# Substitutions in a nanobody designed against a Rieske domain protein

The nanobody (VHH) covered a surface of strands and adjoining loops, mostly in the C-terminal part of a Rieske domain-containing protein from Sphingopyxis macrogoltabida. All structures and outcomes described here were computed from models of the interface, not measured.

Target: MTERAMSGEESASATWHSVVDCSAVDSGEAYGAEINGQQIVIFHTEEGFFCTGNLCTHGEAMLSDGLLDGCIVECPLHFAQFDVRTGEALSSPAFIPVSSYPTRIVDEKVEILMPS

Starting nanobody: QVQLQESGGGLVQAGGSLRLSCAASGRIFAIVLSGWYRQAPGKERELVATINNVGTTNYADSVRGRFTIARDNAKNTVYLQMNSLNPEDTAVYYCNAYISEPGRLYANEYWGQGTQVTVSS

The predicted pose of the binder on its target:
Amino acid sequence: MTERAMSGEESASATWHSVVDCSAVDSGEAYGAEINGQQIVIFHTEEGFFCTGNLCTHGEAMLSDGLLDGCIVECPLHFAQFDVRTGEALSSPAFIPVSSYPTRIVDEKVEILMPS
Amino acid sequence: QVQLQESGGGLVQAGGSLRLSCAASGRIFAIVLSGWYRQAPGKERELVATINNVGTTNYADSVRGRFTIARDNAKNTVYLQMNSLNPEDTAVYYCNAYISEPGRLYANEYWGQGTQVTVSS
């Protein structure tokens, strides 16, 4: 059993970042943010909270503006689809996956783990 | 239930190589972030390397250029190739992973049991 309290003096290259209150993102909704210069999006699905990069791999469109259906988000510009649980591109072999970030809930906030 | 199993440790001469493996068993969607940590006797556990779902890597300065982390998503396995080993690399090596899996609201953290690497001069 791993205890988070013992890590108060972290020296790891990855750190947890608070992003948004859980209550601010209802099921079926997404929340875009910028953390450490990275555009990310939190998705609240029936299966849980998941985080990916917010930029569609074709650029200029944000997945936070896309259509979320279950765990599949559709980019609003090019219809590219991604599995929000994994970051995998689903709509064509020509699309590059988006980054995925571990999530957790601490003090009713969604946190993400970002490697430095 | 998800478990991580490390393998590939052992005794090796200075200048030699080893390849560690960390296989995730159970029903999973994906390994979101994985890495290797190590702990030498009398020292704190330290991060060695990480790799995310798109293959972006990060390395501790002490191993950069000598160690390579990689993953095989079809096998749900993460590897650490360790080259040019020296006695200061002697430690127990632990696999760590954040895994997205059915029935969980967020990615859970998992640790392996550890595998000993001993580098003799």
């Amino acid at each position: 059993m791993t205890e988070r309290a013992m890590s108060g003096e972290e020296s790891a290259s990855a750190t947890w970042h608070s992003v948004v209150d859980c209550s601010a993102v209802d099921s079926g909704e997404a929340y875009g943010a910028e953390i450490n210069g990275q555009q990310i999006v939190i998705f609240h699905t029936e299966e849980g909270f998941f985080c990916t990069g917010n930029l569609c791999t074709h650029g200029e469109a944000m997945l936070s503006d896309g259509l979320l259906d279950g765990c599949i988000v559709e980019c609003p510009l090019h219809f590219a689809q991604f599995d929000v649980r994994t970051g995998e591109a689903l709509s064509s072999p020509a699309f590059i996956p988006v980054s995925s970030y571990p999530t957790r809930i601490v003090d009713e906030k969604v946190e993400i783990l970002m490697p430095s | 239930q998800v478990q991580l199993q490390e393998s590939g440790g052992g005794l090796v001469q200075a200048g030699g190589s080893l390849r560690l493996s960390c296989a995730a068993s159970g029903r999973i969607f994906a390994i979101v972030l994985s890495g290797w940590y190590r702990q030498a006797p009398g020292k704190e556990r330290e991060l060695v390397a990480t790799i995310n779902n798109v293959g972006t890597t990060n390395y501790a300065d002490s191993v950069r250029g000598r160690f390579t982390i990689a993953r095989d998503n079809a096998k749900n396995t993460v590897y650490l190739q360790m080259n040019s080993l020296n006695p200061e690399d002697t430690a127990v090596y632990y696999c760590n992973a954040y895994i997205s899996e059915p029935g969980r609201l967020y990615a859970n953290e998992y640790w392996g049991q550890g595998t000993q690497v001993t580098v003799s001069s």

Residues are numbered sequentially along each chain, not by an antibody scheme. Each variant was made from and compared with the parent, the best design up to that point.

## N53H

Binder Asn53, in CDR2, hydrogen-bonded to the backbone of target Thr86, Val98 and Ser100 and lay against Ser99 and Ser100. Histidine was strongly disfavored by the calculation, and the variant could not be placed reliably on the target. An imidazole ring probably could not reproduce the bonding geometry of the small amide.

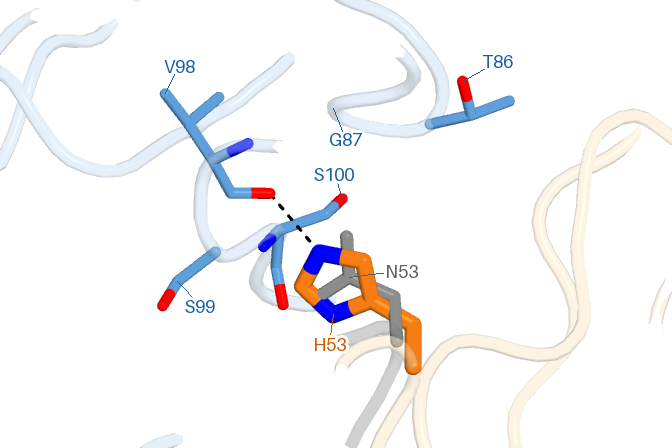
N53H is shown near target Thr86, Val98 and Ser100, with the old side chain gray, the new one orange and target residues blue. Throughout, dashed lines are the polar contacts of just the one model drawn; some don't hold up in repeat predictions, and the text doesn't count them.

## F29Y

Phe29, in CDR1, rested against target Arg85. Tyrosine ranked about level with it, so the parent was kept. The ring stayed on Arg85 and its hydroxyl bonded to target Glu47, perhaps gaining no more than it cost to displace water.

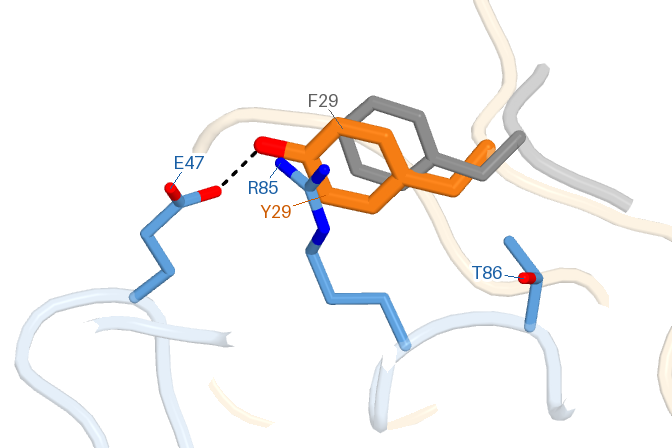
F29Y is shown with target Glu47, Arg85 and Thr86.

## N58I

Asn58, in CDR2, only grazed target Ser13 and Ser116. Isoleucine was predicted to improve binding, and this variant became the parent. The new side chain settled against target Pro115 and Ser116, where a nonpolar group plausibly suited the proline ring better than an amide had.

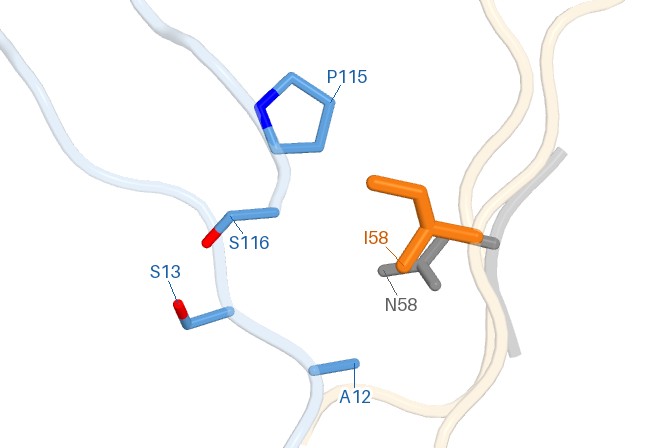
N58I is shown with target Ser13, Pro115 and Ser116.

## N53R and Y98L

This variant replaced both Asn53, with its bonds to the target backbone, and CDR3 Tyr98, which lay against target Trp16, Pro102 and Leu113. It ranked far worse and yielded no dependable model of the complex. Arginine may have been too long and leucine a poor stand-in for the ring, but their effects could not be separated.

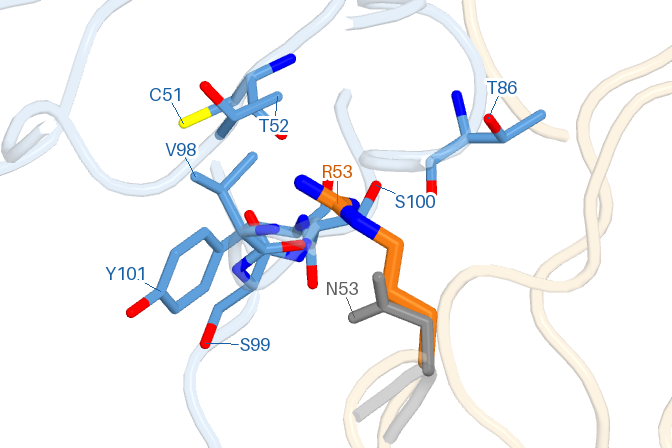
N53R is laid onto the parent's pose near target Thr86, Val98 and Ser100.

## A30L and N53G

Ala30, in CDR1, touched target Thr86, one of the hydrogen-bond partners of Asn53. Replacing both binder residues brought a large predicted loss and left the binding mode uncertain. Glycine had no side chain to make those bonds, although crowding by leucine could also have contributed.

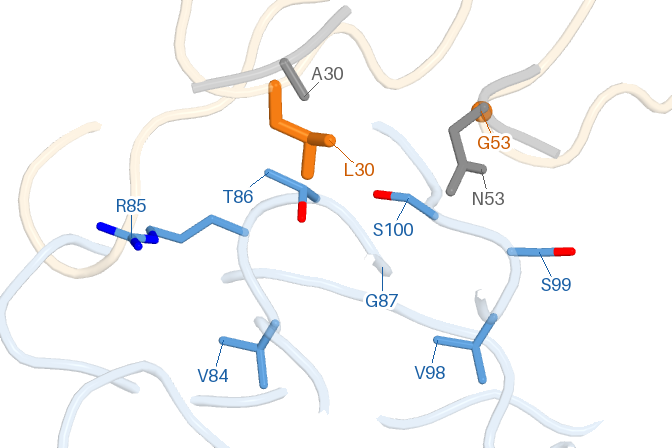
N53G and A30L are laid onto the parent's pose near target Thr86, Val98 and Ser100.

## Y106W

In the parent, CDR3 Tyr106 leaned on target Arg104. Tryptophan was neither superior nor inferior by the score and was not retained. The indole reached target Ile105 as well as Arg104, suggesting room for a larger ring but little reward for it.

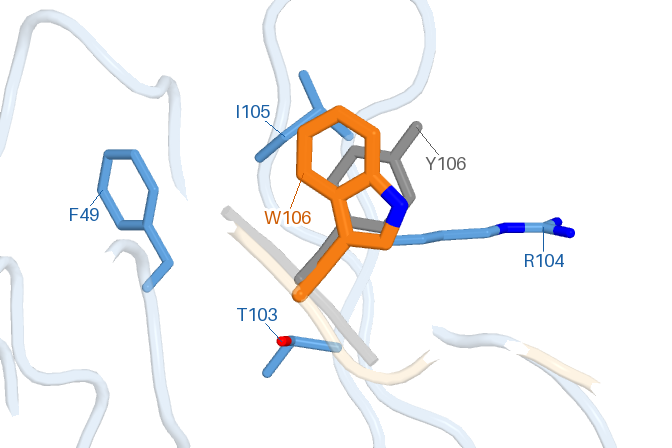
Y106W is shown with target Thr103, Arg104 and Ile105.

## L105Y

Leu105, in CDR3, contacted target Gly48 and formed a main-chain hydrogen bond with Phe49. The calculation disfavored tyrosine. It kept those interactions, bonded to target His44 and added contact with Glu47 and Phe49. However, binder Leu33, Leu47 and Ile58 lost contact with target Pro115, Ser13 and Ser116, respectively, so accommodating the ring may have loosened the other side of the interface.

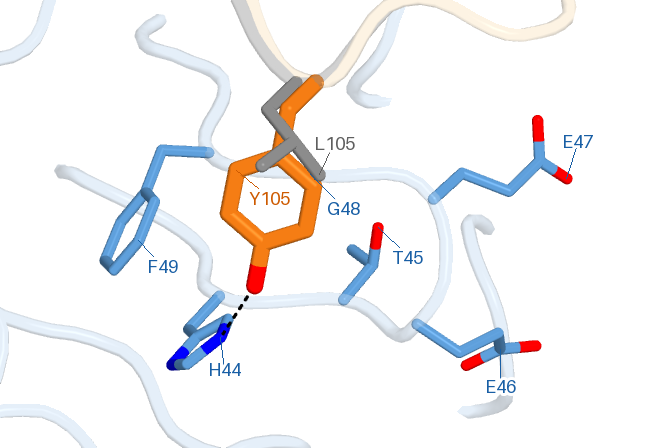
L105Y is shown with target His44, Glu47, Gly48 and Phe49.

## S100G

Binder Ser100, in CDR3, made only glancing contact with target Phe50 and Arg85 in the parent. Glycine was predicted to impair binding. It had no lasting contact of its own, while binder Leu105 traded target Gly48 for Glu47 and lost its bond to Phe49, and binder Ala107 left Pro102. Serine may have helped hold CDR3 in shape.

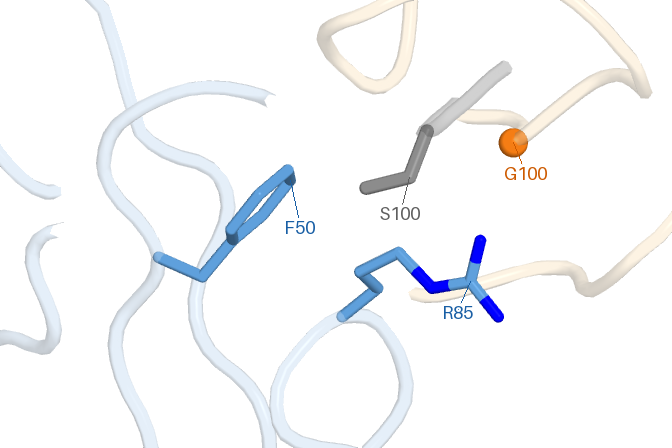
S100G is shown with target Phe50 and Arg85.

## Y98S

Tyr98, which covered target Trp16, Pro102 and Leu113, was changed alone to serine. The variant was far inferior by the score, with no trustworthy placement on the target. A short polar side chain presumably left this hydrophobic patch uncovered.

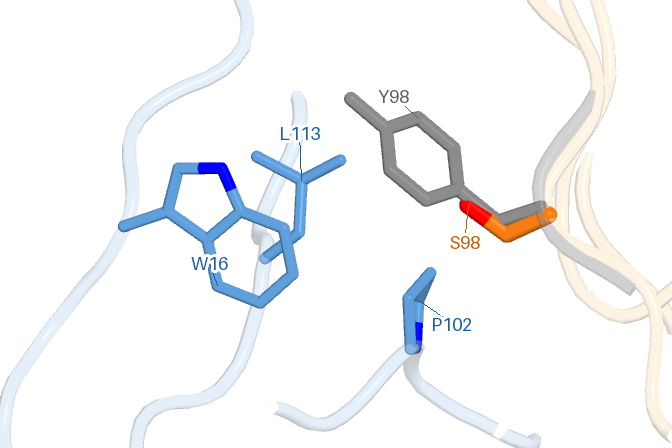
Y98S is laid onto the parent's pose near target Trp16, Pro102 and Leu113.

## F29Y and L33T

Phe29 lay against target Arg85, and Leu33, also in CDR1, spanned target Pro102, Leu113 and Pro115. The double substitution ranked much worse. Tyr29 again bonded to Glu47, but Thr33 reached only Pro102, and binder Ile58 lost target Ser116. Since F29Y alone had been neutral in an earlier parent, the shorter, more polar threonine was the likelier cause.

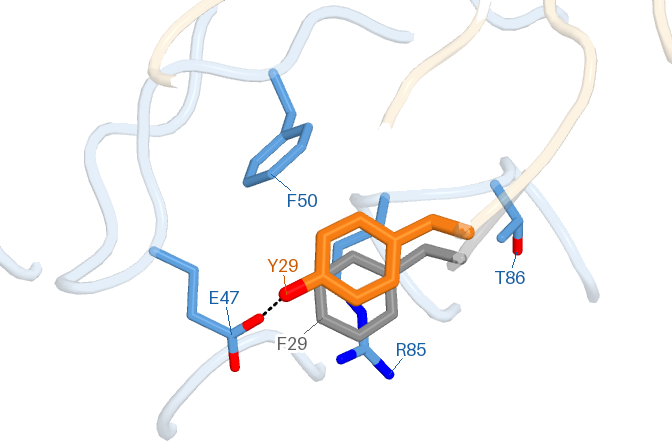
F29Y is shown with target Glu47, Phe50, Arg85 and Thr86.

## L33M

Leu33, on target Pro102, Leu113 and Pro115, was next replaced by methionine. A large predicted loss followed. Met33 kept Pro102 and Leu113 but missed Pro115, and binder Ile58 again parted from Ser116. Together with the threonine variant, this suggested that the site needed leucine's particular length and branching, beyond hydrophobicity alone.

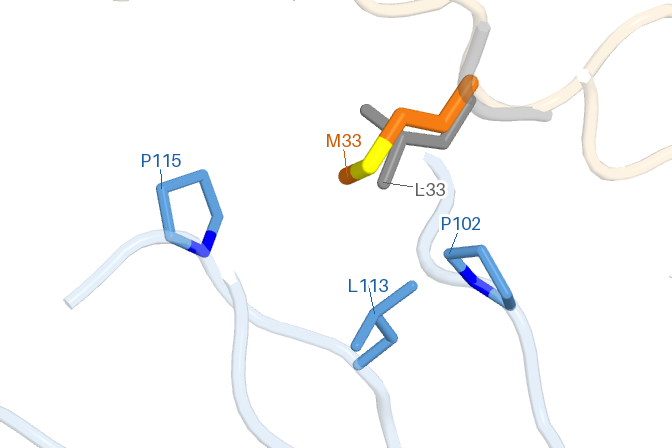
L33M is shown with target Pro102, Leu113 and Pro115.

## A107D

Ala107, in CDR3, touched target Pro102. Aspartate was strongly favored by the calculation and was carried forward in the new parent. It preserved that contact and hydrogen-bonded to the backbone of target Thr103 through both its main chain and its side chain. Binder Asn53 also gained a bond to the side chain of target Ser100. The carboxylate probably helped fasten CDR3 to exposed backbone on the target strand.

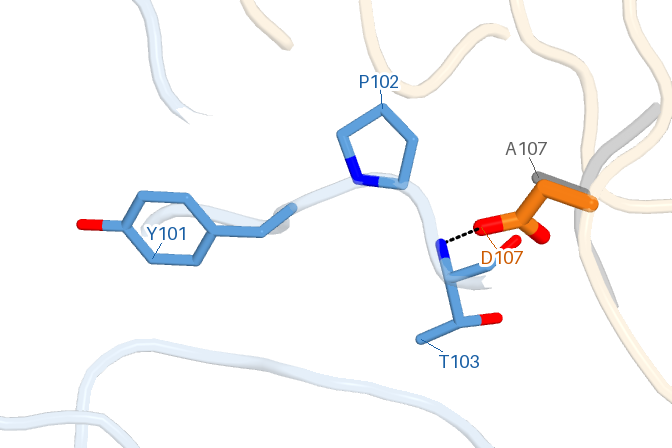
A107D is shown with target Tyr101, Pro102 and Thr103.

## V54I

Val54, in CDR2, sat against target Pro97 and Ser99. Isoleucine left the ranking essentially unchanged and was not adopted. It touched the same residues, so the extra carbon apparently found little to bury. Elsewhere, binder Phe29 gained target Thr86, while Asn53 lost its new bond to Ser100 and Tyr106 lost Thr103 and Ile105.

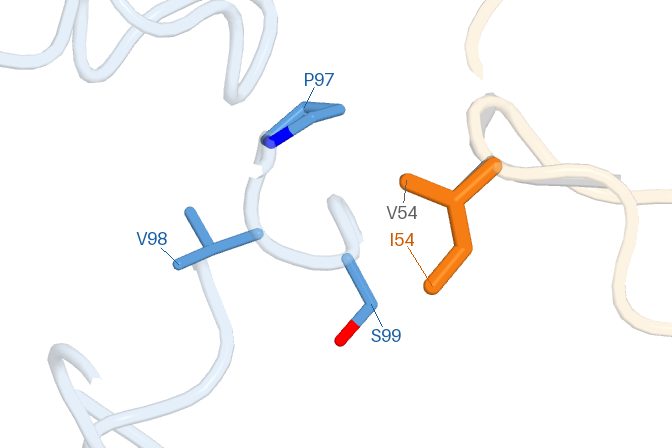
V54I is shown with target Pro97, Val98 and Ser99.

## N52K

Asn52, in CDR2, merely brushed target Ser99. Lysine was predicted to impair binding severely, and no reliable complex emerged. The slight original contact did not explain this, though a long, charged side chain might have disturbed the loop carrying Asn53.

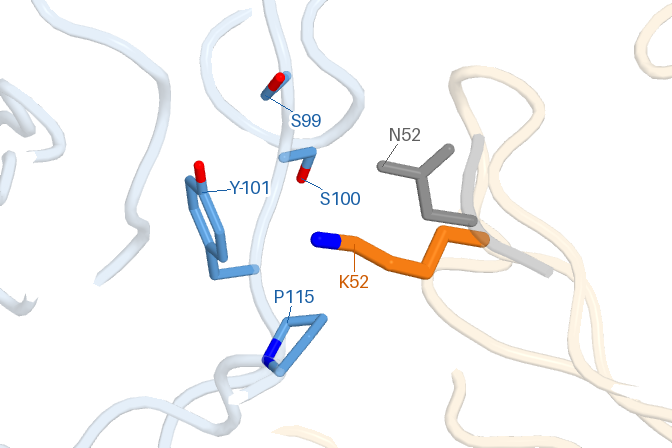
N52K is shown with target Ser99, Ser100, Tyr101 and Pro115.

## F29L

Phe29, whose ring lay on target Arg85, was changed to leucine. This variant was inferior by the score. Leu29 only skimmed target Glu47, Phe50, Arg85 and Thr86. Binder Leu33 lost Pro115 and Tyr106 lost Thr103, although Val54 gained Val98. Given that tyrosine had been tolerated, a flat aromatic face probably suited the arginine.

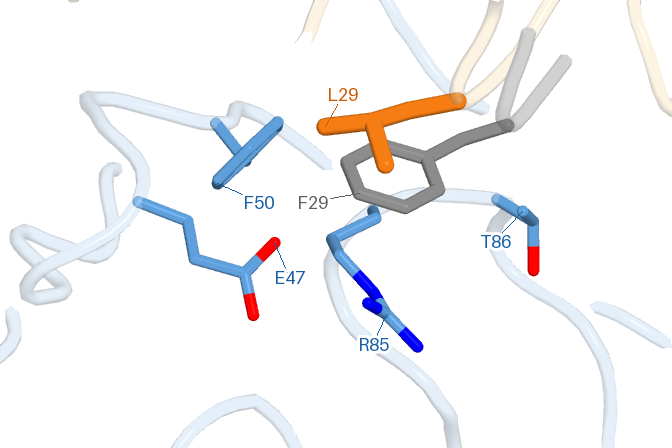
F29L is shown with target Glu47, Phe50, Arg85 and Thr86.

## Y98G

Glycine replaced Tyr98, the ring over target Trp16, Pro102 and Leu113. The variant ranked worse. Gly98 scarcely reached Pro102 and Leu113, and the nanobody shifted on the target. Binder Phe29, Val54 and Ser100 found new contacts, but Ala30 left target Thr86, and the bonds from Asn53 to the target Ser100 side chain and from Leu105 to Phe49 disappeared. As with serine, leaving the hydrophobic patch bare was the likely cost.

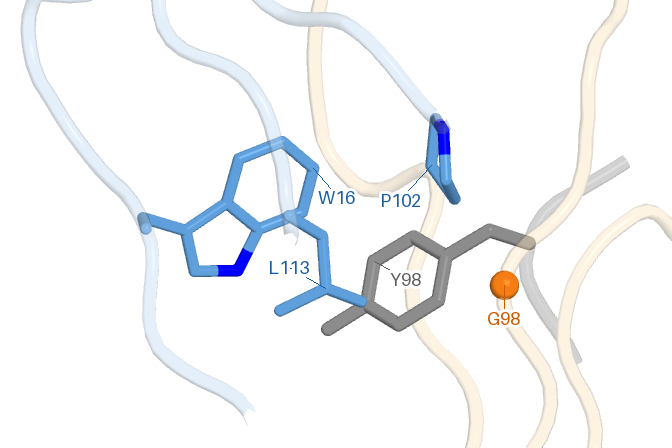
Y98G is shown with target Trp16, Pro102 and Leu113.

## V32I and N53D

Val32, in CDR1, lay along target Ser100, Tyr101 and Pro102, and Asn53 bonded to Thr86, Val98 and Ser100. The pair of substitutions was heavily disfavored. Ile32 kept valine's contacts, whereas Asp53 retained the bonds to Ser100 but not those to Thr86 and Val98. Binder Leu33 lost Pro115, and the Asp107 backbone gained a bond to the Thr103 side chain. Aspartate's inability to donate hydrogen bonds to backbone carbonyls was a plausible cause, but an effect of V32I could not be excluded.

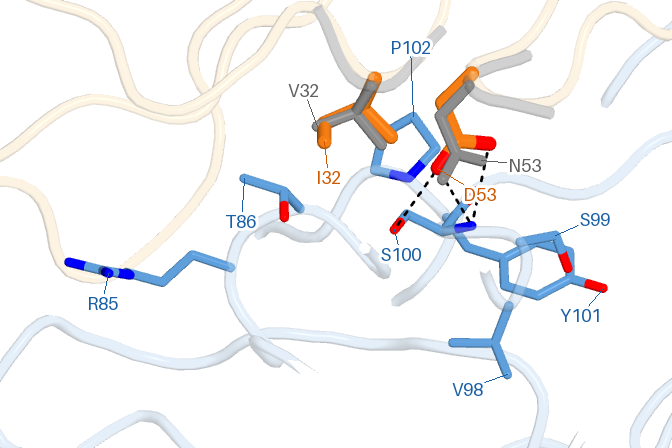
N53D and V32I are shown with target Thr86, Val98, Ser100, Tyr101 and Pro102.

## I58V and R104A

Ile58 contacted target Pro115 and Ser116, while binder Arg104, in CDR3, was only marginally in touch with target Glu47 and Gly48. Together, the substitutions gave a predicted gain, and both were kept. Val58 and Ala104 had the same partners as their predecessors, and the Asp107 backbone bonded to the Thr103 side chain. That bond had also appeared in the disfavored preceding variant, so the contacts did not clearly explain the gain, and neither substitution could be credited alone.

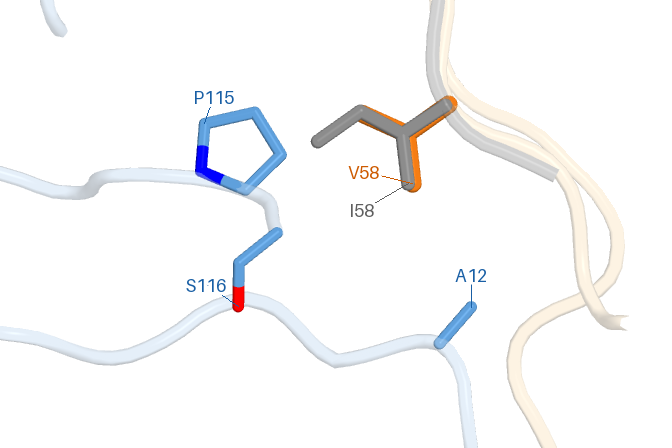
I58V is shown with target Ala12, Pro115 and Ser116.

## The final design and the target's preferences

The last variant was the best overall. It carried N58V, R104A and A107D relative to the starting nanobody, ranked far better than it, and had a confidently predicted interface.

Final nanobody: QVQLQESGGGLVQAGGSLRLSCAASGRIFAIVLSGWYRQAPGKERELVATINNVGTTVYADSVRGRFTIARDNAKNTVYLQMNSLNPEDTAVYYCNAYISEPGALYDNEYWGQGTQVTVSS

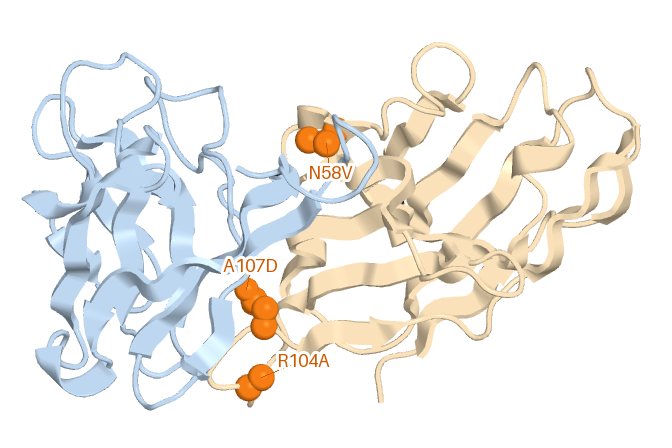
The final complex is shown with the target pale blue, the nanobody pale orange and the side chains that differ from the start as orange spheres.

The predictions favored a binder that covered the hydrophobic patch of target Trp16, Pro102, Leu113 and Pro115, using tyrosine at binder position 98 and leucine at 33, with valine or isoleucine at 58 to reach Pro115 and Ser116. They also favored short polar side chains that bonded to exposed target backbone: asparagine at 53 for Thr86, Val98 and Ser100, and aspartate at 107 for Thr103. An aromatic ring at binder position 29 suited target Arg85, while modest enlargement at 54 or 106 made little difference.

The calculations argued against small residues at binder position 98, methionine at 33, lysine at 52, leucine at 29, glycine at 100 and tyrosine at 105. Every variant lacking Asn53 or Leu33 ranked far worse, although most also carried a second substitution. Added contacts were not enough in themselves, and designs that gained them locally while losing the contact between Leu33 and target Pro115 were disfavored.